# Recognition of YjbR by a helical minibinder

An arginine on a loop of YjbR, a protein from Mycobacteriales, sits directly beside a tryptophan, presenting a positive charge next to a broad aromatic face. A 79-residue minibinder is modelled against this site. Every structure and outcome here is a computational prediction, and none is a laboratory measurement.

Target sequence: MNSSETPDDSPTRTPSFDDIAGRVRELCLVHPEVREEQAWVGLRWCVGTKTFAHVLDIVDGHPPAYATAADTDGPTSVLMFRSGGDELEALRHAGAPFFATSWRRDEIGLMLGHETDWDEVAELLTESYLLRAPQRLRGGGQ

Starting binder: SELERLIREFNAARRRPGADPREVRALKERVEAAAKRVGTPEAADQVIKVTAAFMRFLTAVEDRAEREEDEREERGERQ

This is the structural model for those sequences.
């Protein structure tokens, strides 16, 4: 619980991982049949067996794979999510705060902080969910 | 060297059919510890490569499991 946070003072304060994970959790749990689970690092949200969101911290260059992909030693929280089509290609080339990974082409990372556009995050997570969800959960016909 | 042996064990473990992600991760961690003891830039570069290989291994395991699940669902839906 961080009762000392104020919007007026936020521009210089980095949100905690717990604050960021809580915001991501809220955005994930609006979708049906979502489960939260511990990942190797951080937290992930799945529909069925398929992960569509994952948050973790990069601290002092760890985990090294994420630090290398994001080109930072941290400290920073990151959201990993799935994208497709033209949006994936745009995000792969957008530059910071977005980054691509070398191990999964359709996975994009986004560094999260006090400047994060949470409406944009909600849209990205909805698209990620729809890419991963079984057809029966995708509006009754897809 | 010990670092080189651990890297070879890591690569062998991840390439084995039915490789266990817990075992592969344990070997990755042993590589990281050995590289820290060596403390050279060359050892740090090897950790970067081992870490990338580990992430590719995990991704492949997950992708295979997802494809097998999708195939089962398609067969069940065609009944």
């Amino acid at each position: 619980m961080n009762s000392s946070e104020t919007p007026d003072d936020s521009p210089t304060r980095t949100p905690s991982f717990d604050d960021i994970a809580g915001r991501v959790r809220e955005l994930c749990l609006v979708h049906p049949e979502v489960r939260e689970e511990q990942a190797w690092v951080g937290l992930r949200w799945c529909v069925g067996t398929k992960t569509f969101a994952h948050v973790l911290d990069i601290v002092d260059g760890h985990p090294p794979a994420y630090a290398t992909a994001a080109d930072t030693d941290g400290p920073t929280s990151v959201l990993m999510f799935r994208s497709g089509g033209d949006e994936l290609e745009a995000l792969r080339h957008a530059g910071a705060p977005f980054f691509a990974t070398s191990w999964r082409r359709d996975e994009i990372g986004l560094m999260l902080g006090h400047e994060t556009d949470w409406d944009e995050v909600a849209e990205l997570l909805t698209e990620s969910y729809l890419l991963r969800a079984p057809q029966r959960l995708r509006g009754g016909g897809q | 060297s010990e670092l080189e042996r651990l890297i070879r064990e890591f690569n062998a473990a991840r390439r084995r059919p039915g490789a266990d992600p817990r075992e592969v991760r344990a070997l990755k961690e042993r590589v990281e510890a050995a590289a820290k003891r060596v403390g050279t830039p060359e050892a740090a570069d090897q950790v970067i490569k081992v870490t990338a290989a580990f992430m590719r291994f995990l991704t492949a395991v997950e992708d295979r499991a997802e494809r097998e699940e999708d195939e089962r669902e398609e067969r069940g839906e065609r009944q």

The arginine is target Arg104, part of a basic patch with Arg44, Lys50 and Arg132. The binder's third helix spans this patch and a less polar surface formed by target Trp40, Pro64, Ala65, Tyr66 and Trp103. Each variant is made from and compared with the parent, the best design so far.

## Helix 3 and the basic patch

T59W + E66D + E69T alters three binder residues: Thr59 rests on target Arg104, Glu66 touches target Lys50 and pairs with Arg132, and Glu69 meets target Thr49. The variant ranks far worse, with no reliable binding pose. Tryptophan's bulk is a possible cause, but the three effects cannot be separated.

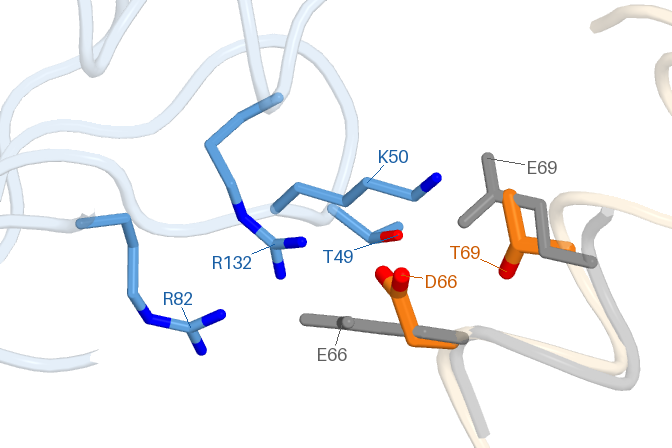
E66D and E69T on the parent's pose, with old side chains gray, new ones orange and target Thr49, Lys50, Arg82 and Arg132 blue. In every panel, a dashed line is a polar contact in that particular model; a bond that most other predictions lack is treated as absent in the text.

E62Y + D63Y replaces two binder acids that form salt bridges with target Arg104, Glu62 also reaching target Arg44. The pair is predicted to weaken binding greatly. No dependable pose emerges, plausibly because large, neutral rings cannot balance the arginines' charge.

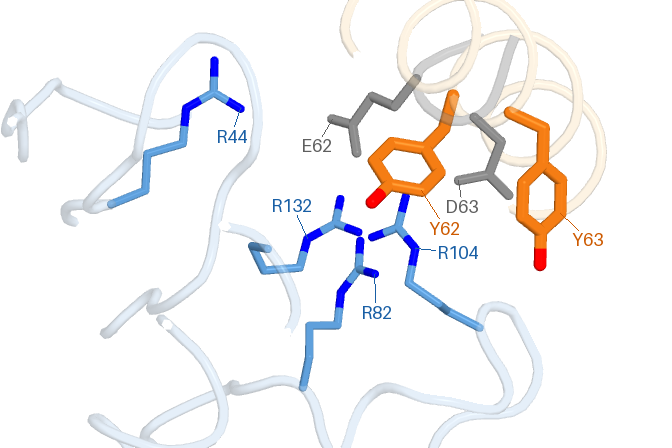
E62Y + D63Y on the parent's pose, near target Arg44 and Arg104.

T59A trims the binder threonine lying against target Arg104. The ranking is essentially unchanged, and the parent stays. Alanine still touches the arginine, suggesting that threonine's hydroxyl and branching are dispensable.

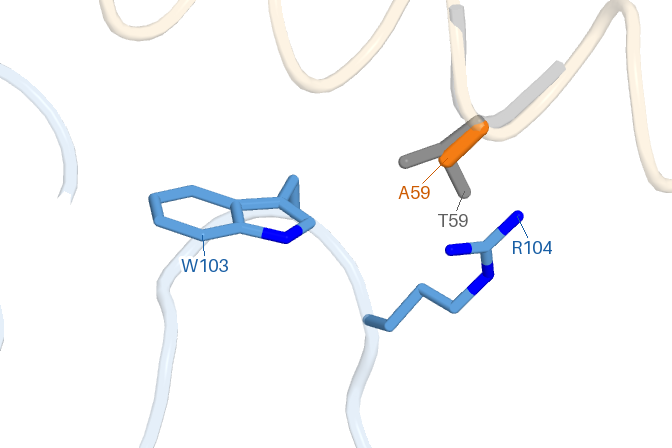
T59A beside target Trp103 and Arg104.

In M55I + E69I, isoleucines take over from binder Met55, which contacts target Ala65, Tyr66 and Trp103, and binder Glu69, beside target Thr49. This is expected to be a much weaker binder, and its placement is uncertain. Stiff, branched isoleucine may fit the rings less well than flexible methionine, though the lost acid could also matter.

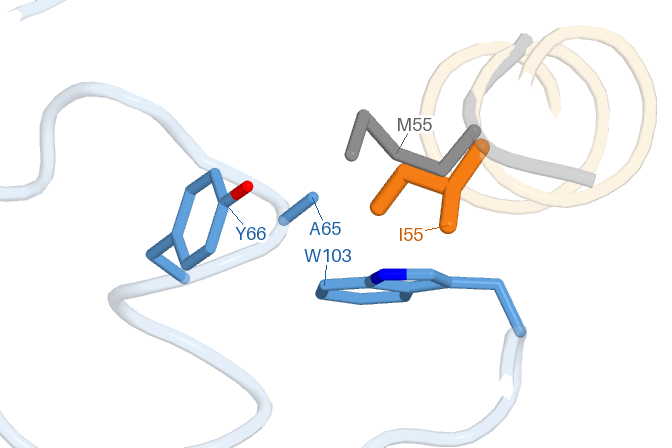
M55I on the parent's pose, among target Ala65, Tyr66 and Trp103.

R25L + T59K changes binder Arg25, which reaches from helix 2 to target Trp40, and the threonine on target Arg104. The combination is predicted to destabilize the complex severely. No pose can be trusted, but repulsion between the new lysine and the target arginine is a reasonable suspicion.

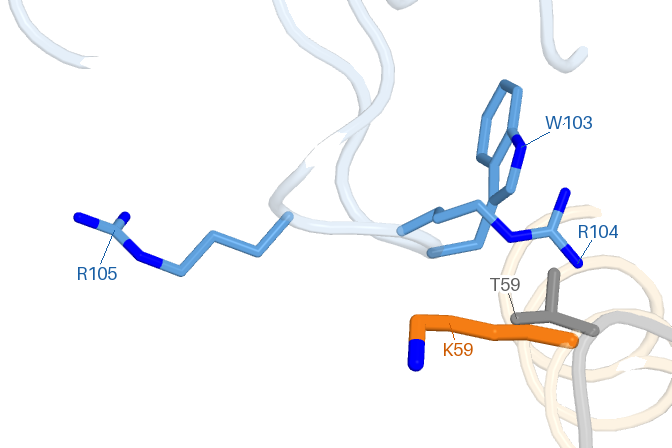
T59K on the parent's pose, near target Trp103, Arg104 and Arg105.

P21I + R25V + E66D replaces binder Pro21, which has no steady contact, along with the partners of target Trp40 and Arg132. Predicted binding is about the same, so none of the replacements is kept. Binder Val25 leaves target Trp40 and binder Glu69 leaves target Thr49, while the new aspartate retains both target Lys50 and Arg132. A shorter acid seems adequate in this setting.

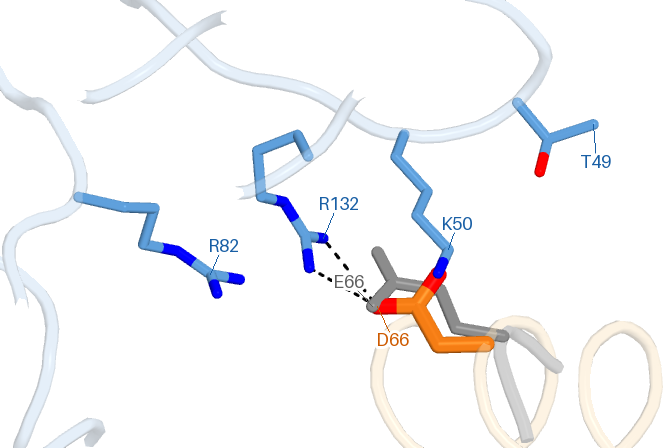
E66D among target Thr49, Lys50, Arg82 and Arg132.

T59I + D70G enlarges the residue on target Arg104 and removes binder Asp70, the salt-bridge partner of target Lys50. It ranks far worse and lacks a clear pose. Crowding at the arginine, the missing charge and glycine's tendency to loosen helices could each contribute.

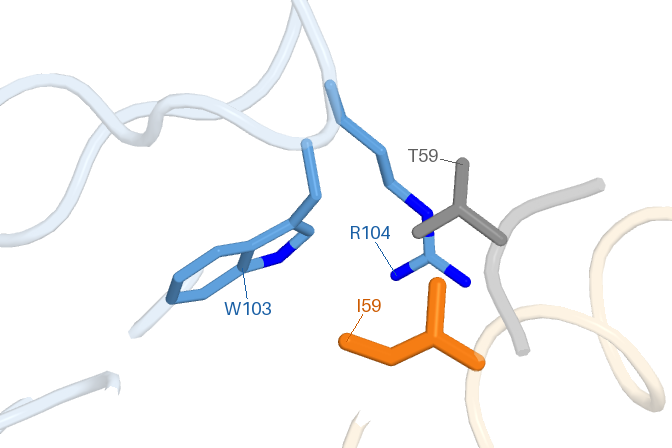
T59I beside target Trp103 and Arg104.

M55F + R56G + A60D changes binder Met55 and Arg56, both against target Trp103, and binder Ala60, which has no regular partner. The set is predicted to diminish binding. With the pose unresolved, a rigid ring at 55 and a glycine within the helix are only candidate explanations.

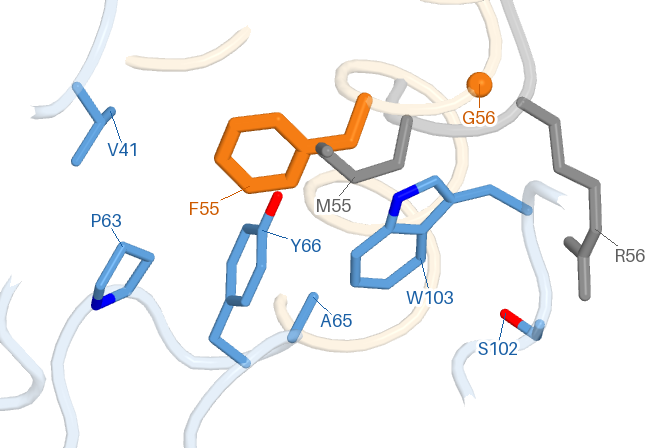
M55F and R56G near target Ala65, Tyr66 and Trp103.

E66Q exchanges the binder acid between target Lys50 and Arg132 for an amide. A much weaker binder is expected, and no convincing pose remains. Since glutamine nearly matches glutamate in shape, and aspartate preserves the salt bridge, charge appears to matter more than length.

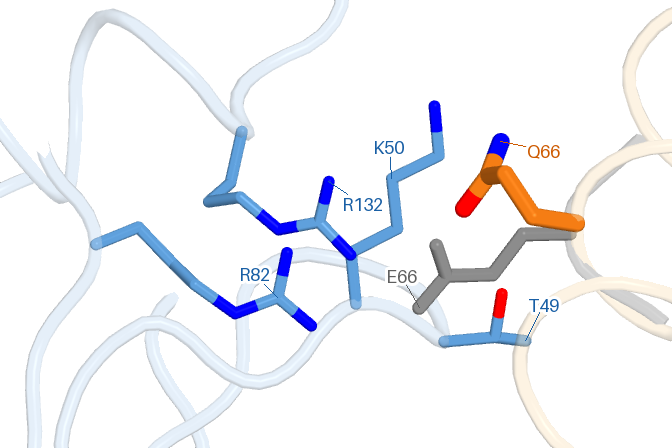
E66Q on the parent's pose, near target Lys50 and Arg132.

D70W puts an indole where binder Asp70 pairs with target Lys50. This single replacement ranks far worse, leaving the binding geometry undefined. Like the glycine variant, it lacks a carboxylate here, which points to the salt bridge, although bulk may add to the cost.

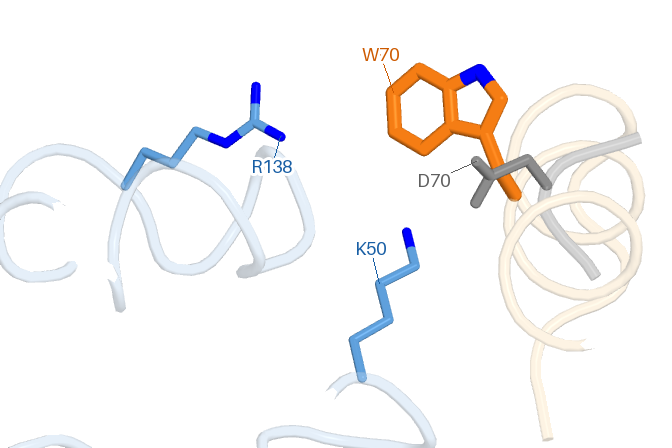
D70W near target Lys50 and Arg138.

## Helix 2 and the arginine contacts

K28A shortens a lysine on binder helix 2 that makes no steady target contact. The variant ranks better and becomes the parent. Ala28 has no steady contact either, but binder Val47 now meets target Pro64. The contacts offer no direct explanation; removing a positive charge may suit a basic site, or alanine may steady the helix.

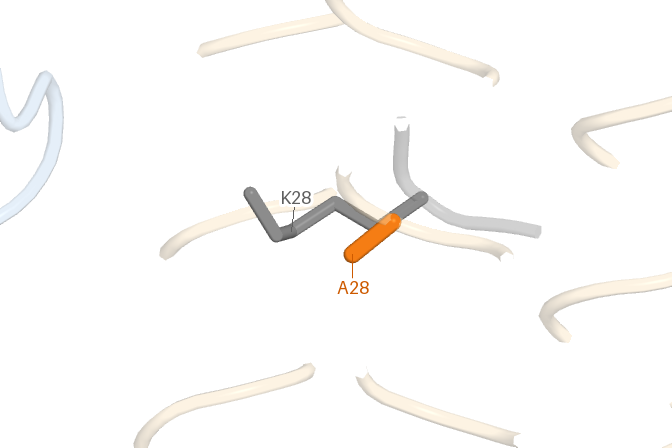
K28A, with no target residue close enough to draw.

E66Y sets an aromatic ring in place of the binder acid serving target Lys50 and Arg132. It is predicted to weaken binding sharply. As with glutamine, no reliable pose is found, reinforcing the inference that this position needs a negative charge.

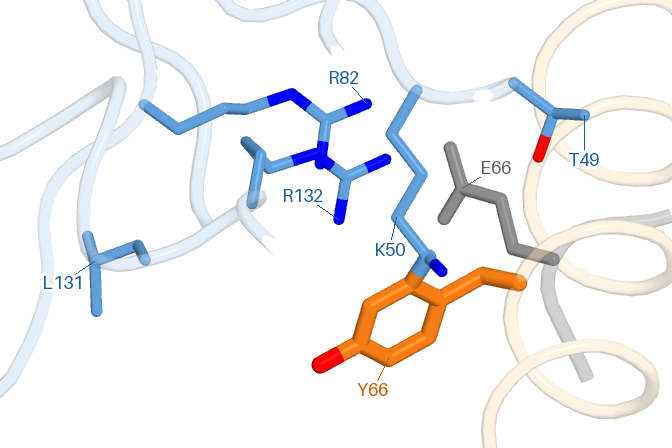
E66Y near target Lys50, Leu131 and Arg132.

T59W now appears alone, in a parent whose Thr59 touches target Arg104 and hydrogen-bonds to the backbone of target Trp103. The result ranks worse. The indole lies against both target residues but loses the hydrogen bond. Because alanine is tolerated without a hydroxyl, excess size is the likelier reason.

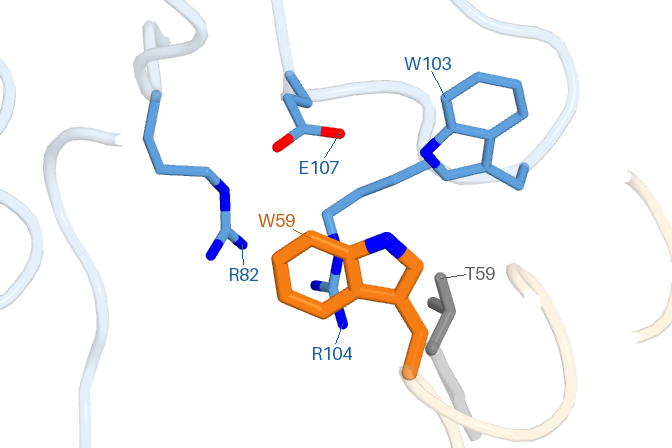
T59W among target Arg82, Trp103, Arg104 and Glu107.

## The aromatic surface and the neighboring target helix

M55Q + R56S + A59 would be an incomplete description of the next variant, which is M55Q + R56S + T59A. Binder Met55 touches target Tyr66 and Trp103, binder Arg56 lies on that tryptophan, and binder Thr59 meets its backbone and target Arg104. Together the replacements are predicted to strengthen binding, and all are carried forward. Gln55 hydrogen-bonds to target Tyr66 while touching both rings, Ser56 only grazes the tryptophan, and the Ala59 backbone hydrogen-bonds to target Arg104. Binder Glu62 also gains a hydrogen bond to target Thr51. Smaller side chains may let the helix seat better, but no one replacement can take the credit.

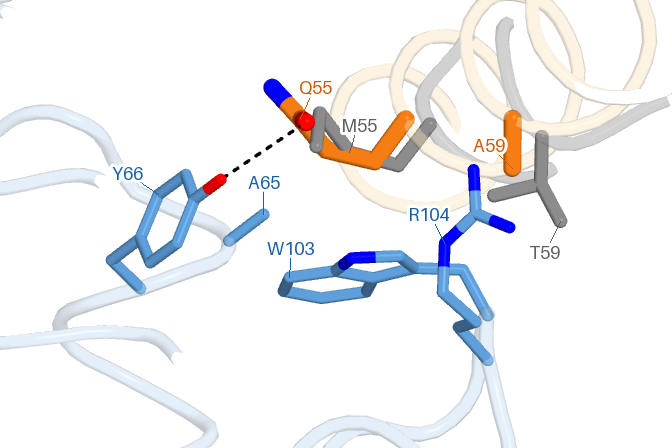
M55Q and T59A near target Tyr66, Trp103 and Arg104.

P21L + V47F alters binder Pro21, now against target Trp40, and binder Val47, against target Pro64. The variant is expected to be a weaker binder. Leu21 loses the tryptophan, Phe47 keeps the proline, and binder Thr51 gains target Ala65. Either the lost contact or the larger ring could be responsible.

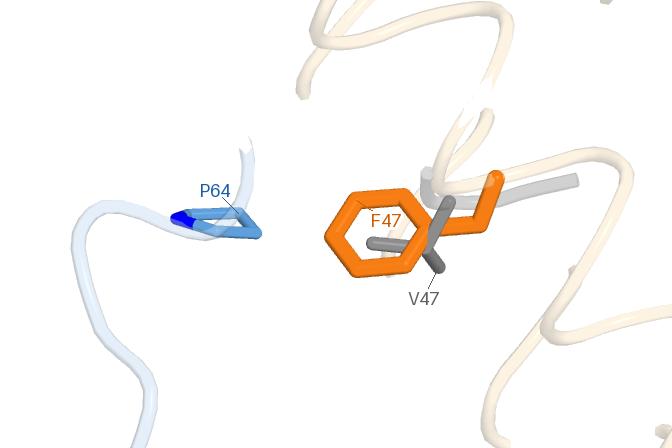
V47F beside target Pro64.

R25W + Q55M replaces the arginine on target Trp40 and reverts the glutamine bonded to target Tyr66. This is predicted to destabilize the complex. Both new residues keep their aromatic neighbors, and binder Thr51 and Phe54 gain target Ala65 and Trp40, respectively. However, the hydrogen bonds to target Tyr66 and Thr51 disappear, and the added packing may not repay that loss.

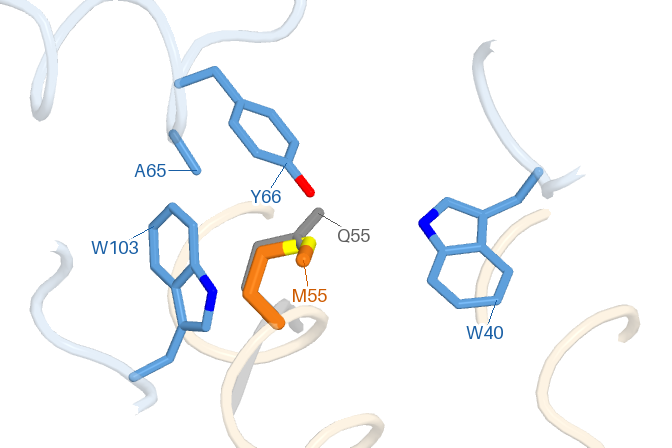
Q55M among target Trp40, Ala65, Tyr66 and Trp103.

R25Y + A59Q changes the same binder arginine and the alanine whose backbone bonds to target Arg104. It ranks far worse. Binder Tyr25 and Phe54 both touch target Trp40, while Gln59 stays against the target arginine without the backbone bond. This fits a need for a small residue at 59, though the tyrosine may share the blame.

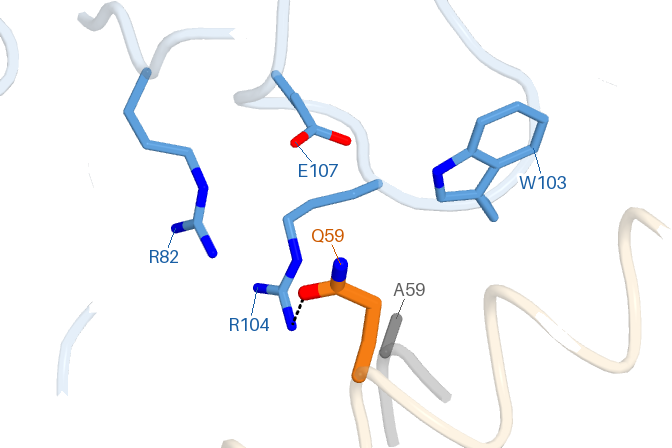
A59Q among target Arg82, Trp103, Arg104 and Glu107.

E29Q + T51S neutralizes binder Glu29, which has no steady contact from helix 2, and trims binder Thr51, which rests on target Pro64. The pair is predicted to boost binding and becomes the parent. Gln29 remains without a partner, while Ser51 touches target Pro64 and Ala65 and hydrogen-bonds to the Ala65 backbone. Losing a methyl may let the hydroxyl approach more closely, although neither replacement is tested alone.

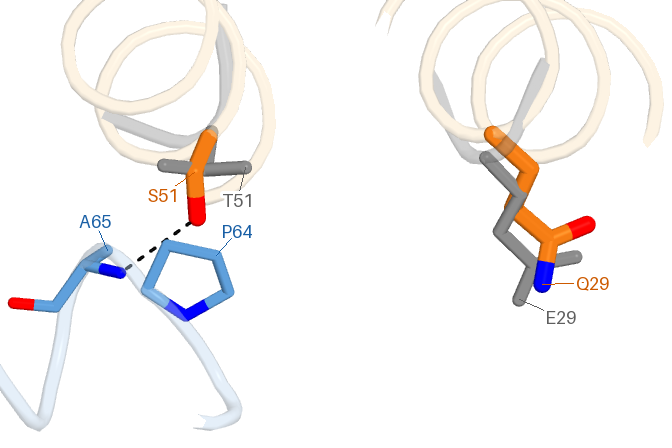
E29Q + T51S, with target Pro64 and Ala65.

R25Y + I48V + S51Q changes the arginine on target Trp40, binder Ile48 on target Thr68, and the serine bonded to target Ala65. The variant ranks worse. Tyr25 and Val48 keep their partners, binder Phe54 gains target Trp40, and binder Glu69 hydrogen-bonds to target Thr49. Gln51, however, retains only target Pro64, perhaps because it is too long to make serine's backbone bond.

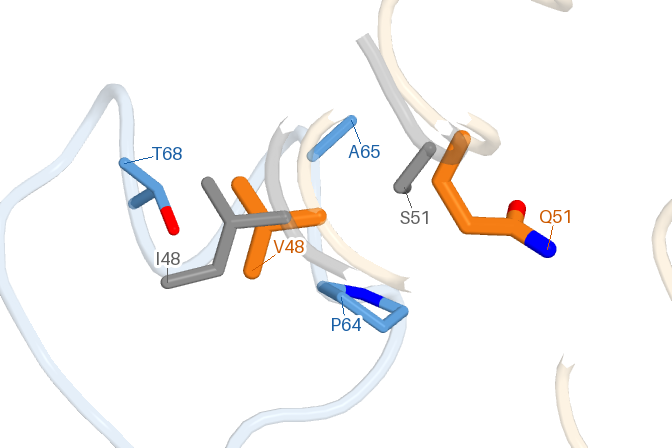
S51Q and I48V near target Pro64, Ala65 and Thr68.

## The interface as a whole

The best design carries K28A + E29Q + T51S + M55Q + R56S + T59A. It ranks far better than the start, and its interface is predicted with confidence.

Final binder: SELERLIREFNAARRRPGADPREVRALAQRVEAAAKRVGTPEAADQVIKVSAAFQSFLAAVEDRAEREEDEREERGERQ

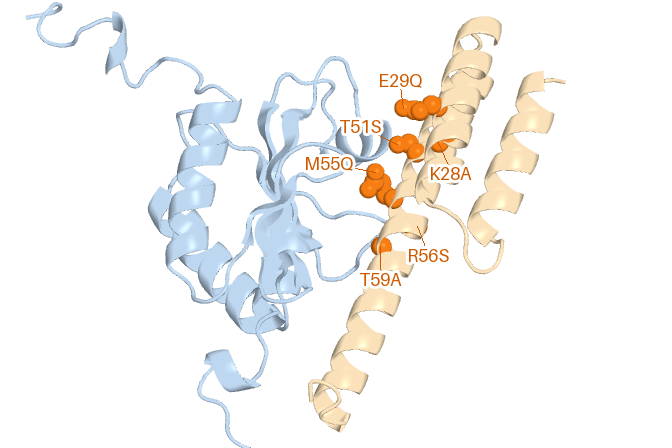
The final complex, with the target pale blue, the binder pale orange and side chains that differ from the start as orange spheres.

The predictions favor a row of acids along binder helix 3: Glu62 facing target Arg44 and Arg104, Asp63 facing target Arg104, Glu66 facing target Arg132, and Asp70 facing target Lys50. The evidence for charge is clearest at binder position 66, where even a similarly shaped amide ranks far worse.

Earlier along the helix, they favor compact or polar residues: serine at 51 against the target Ala65 backbone, alanine at 59 against target Arg104, and glutamine at 55, introduced with serine at 56, against target Tyr66 and Trp103. That glutamine keeps its packing in the final model, though not its hydrogen bond. Binder Pro21, Arg25 and Leu58 cover target Trp40, binder Val47 and Ile48 meet target Pro64 and Thr68, and binder Glu32 hydrogen-bonds to target His62. Away from direct contact, alanine is preferred to lysine at binder position 28.

The predictions disfavor neutralizing the helix 3 acids or placing a large side chain at 59. Added aromatic bulk also appears unhelpful, since every variant that introduces an aromatic ring ranks below its parent, even when it gains contacts.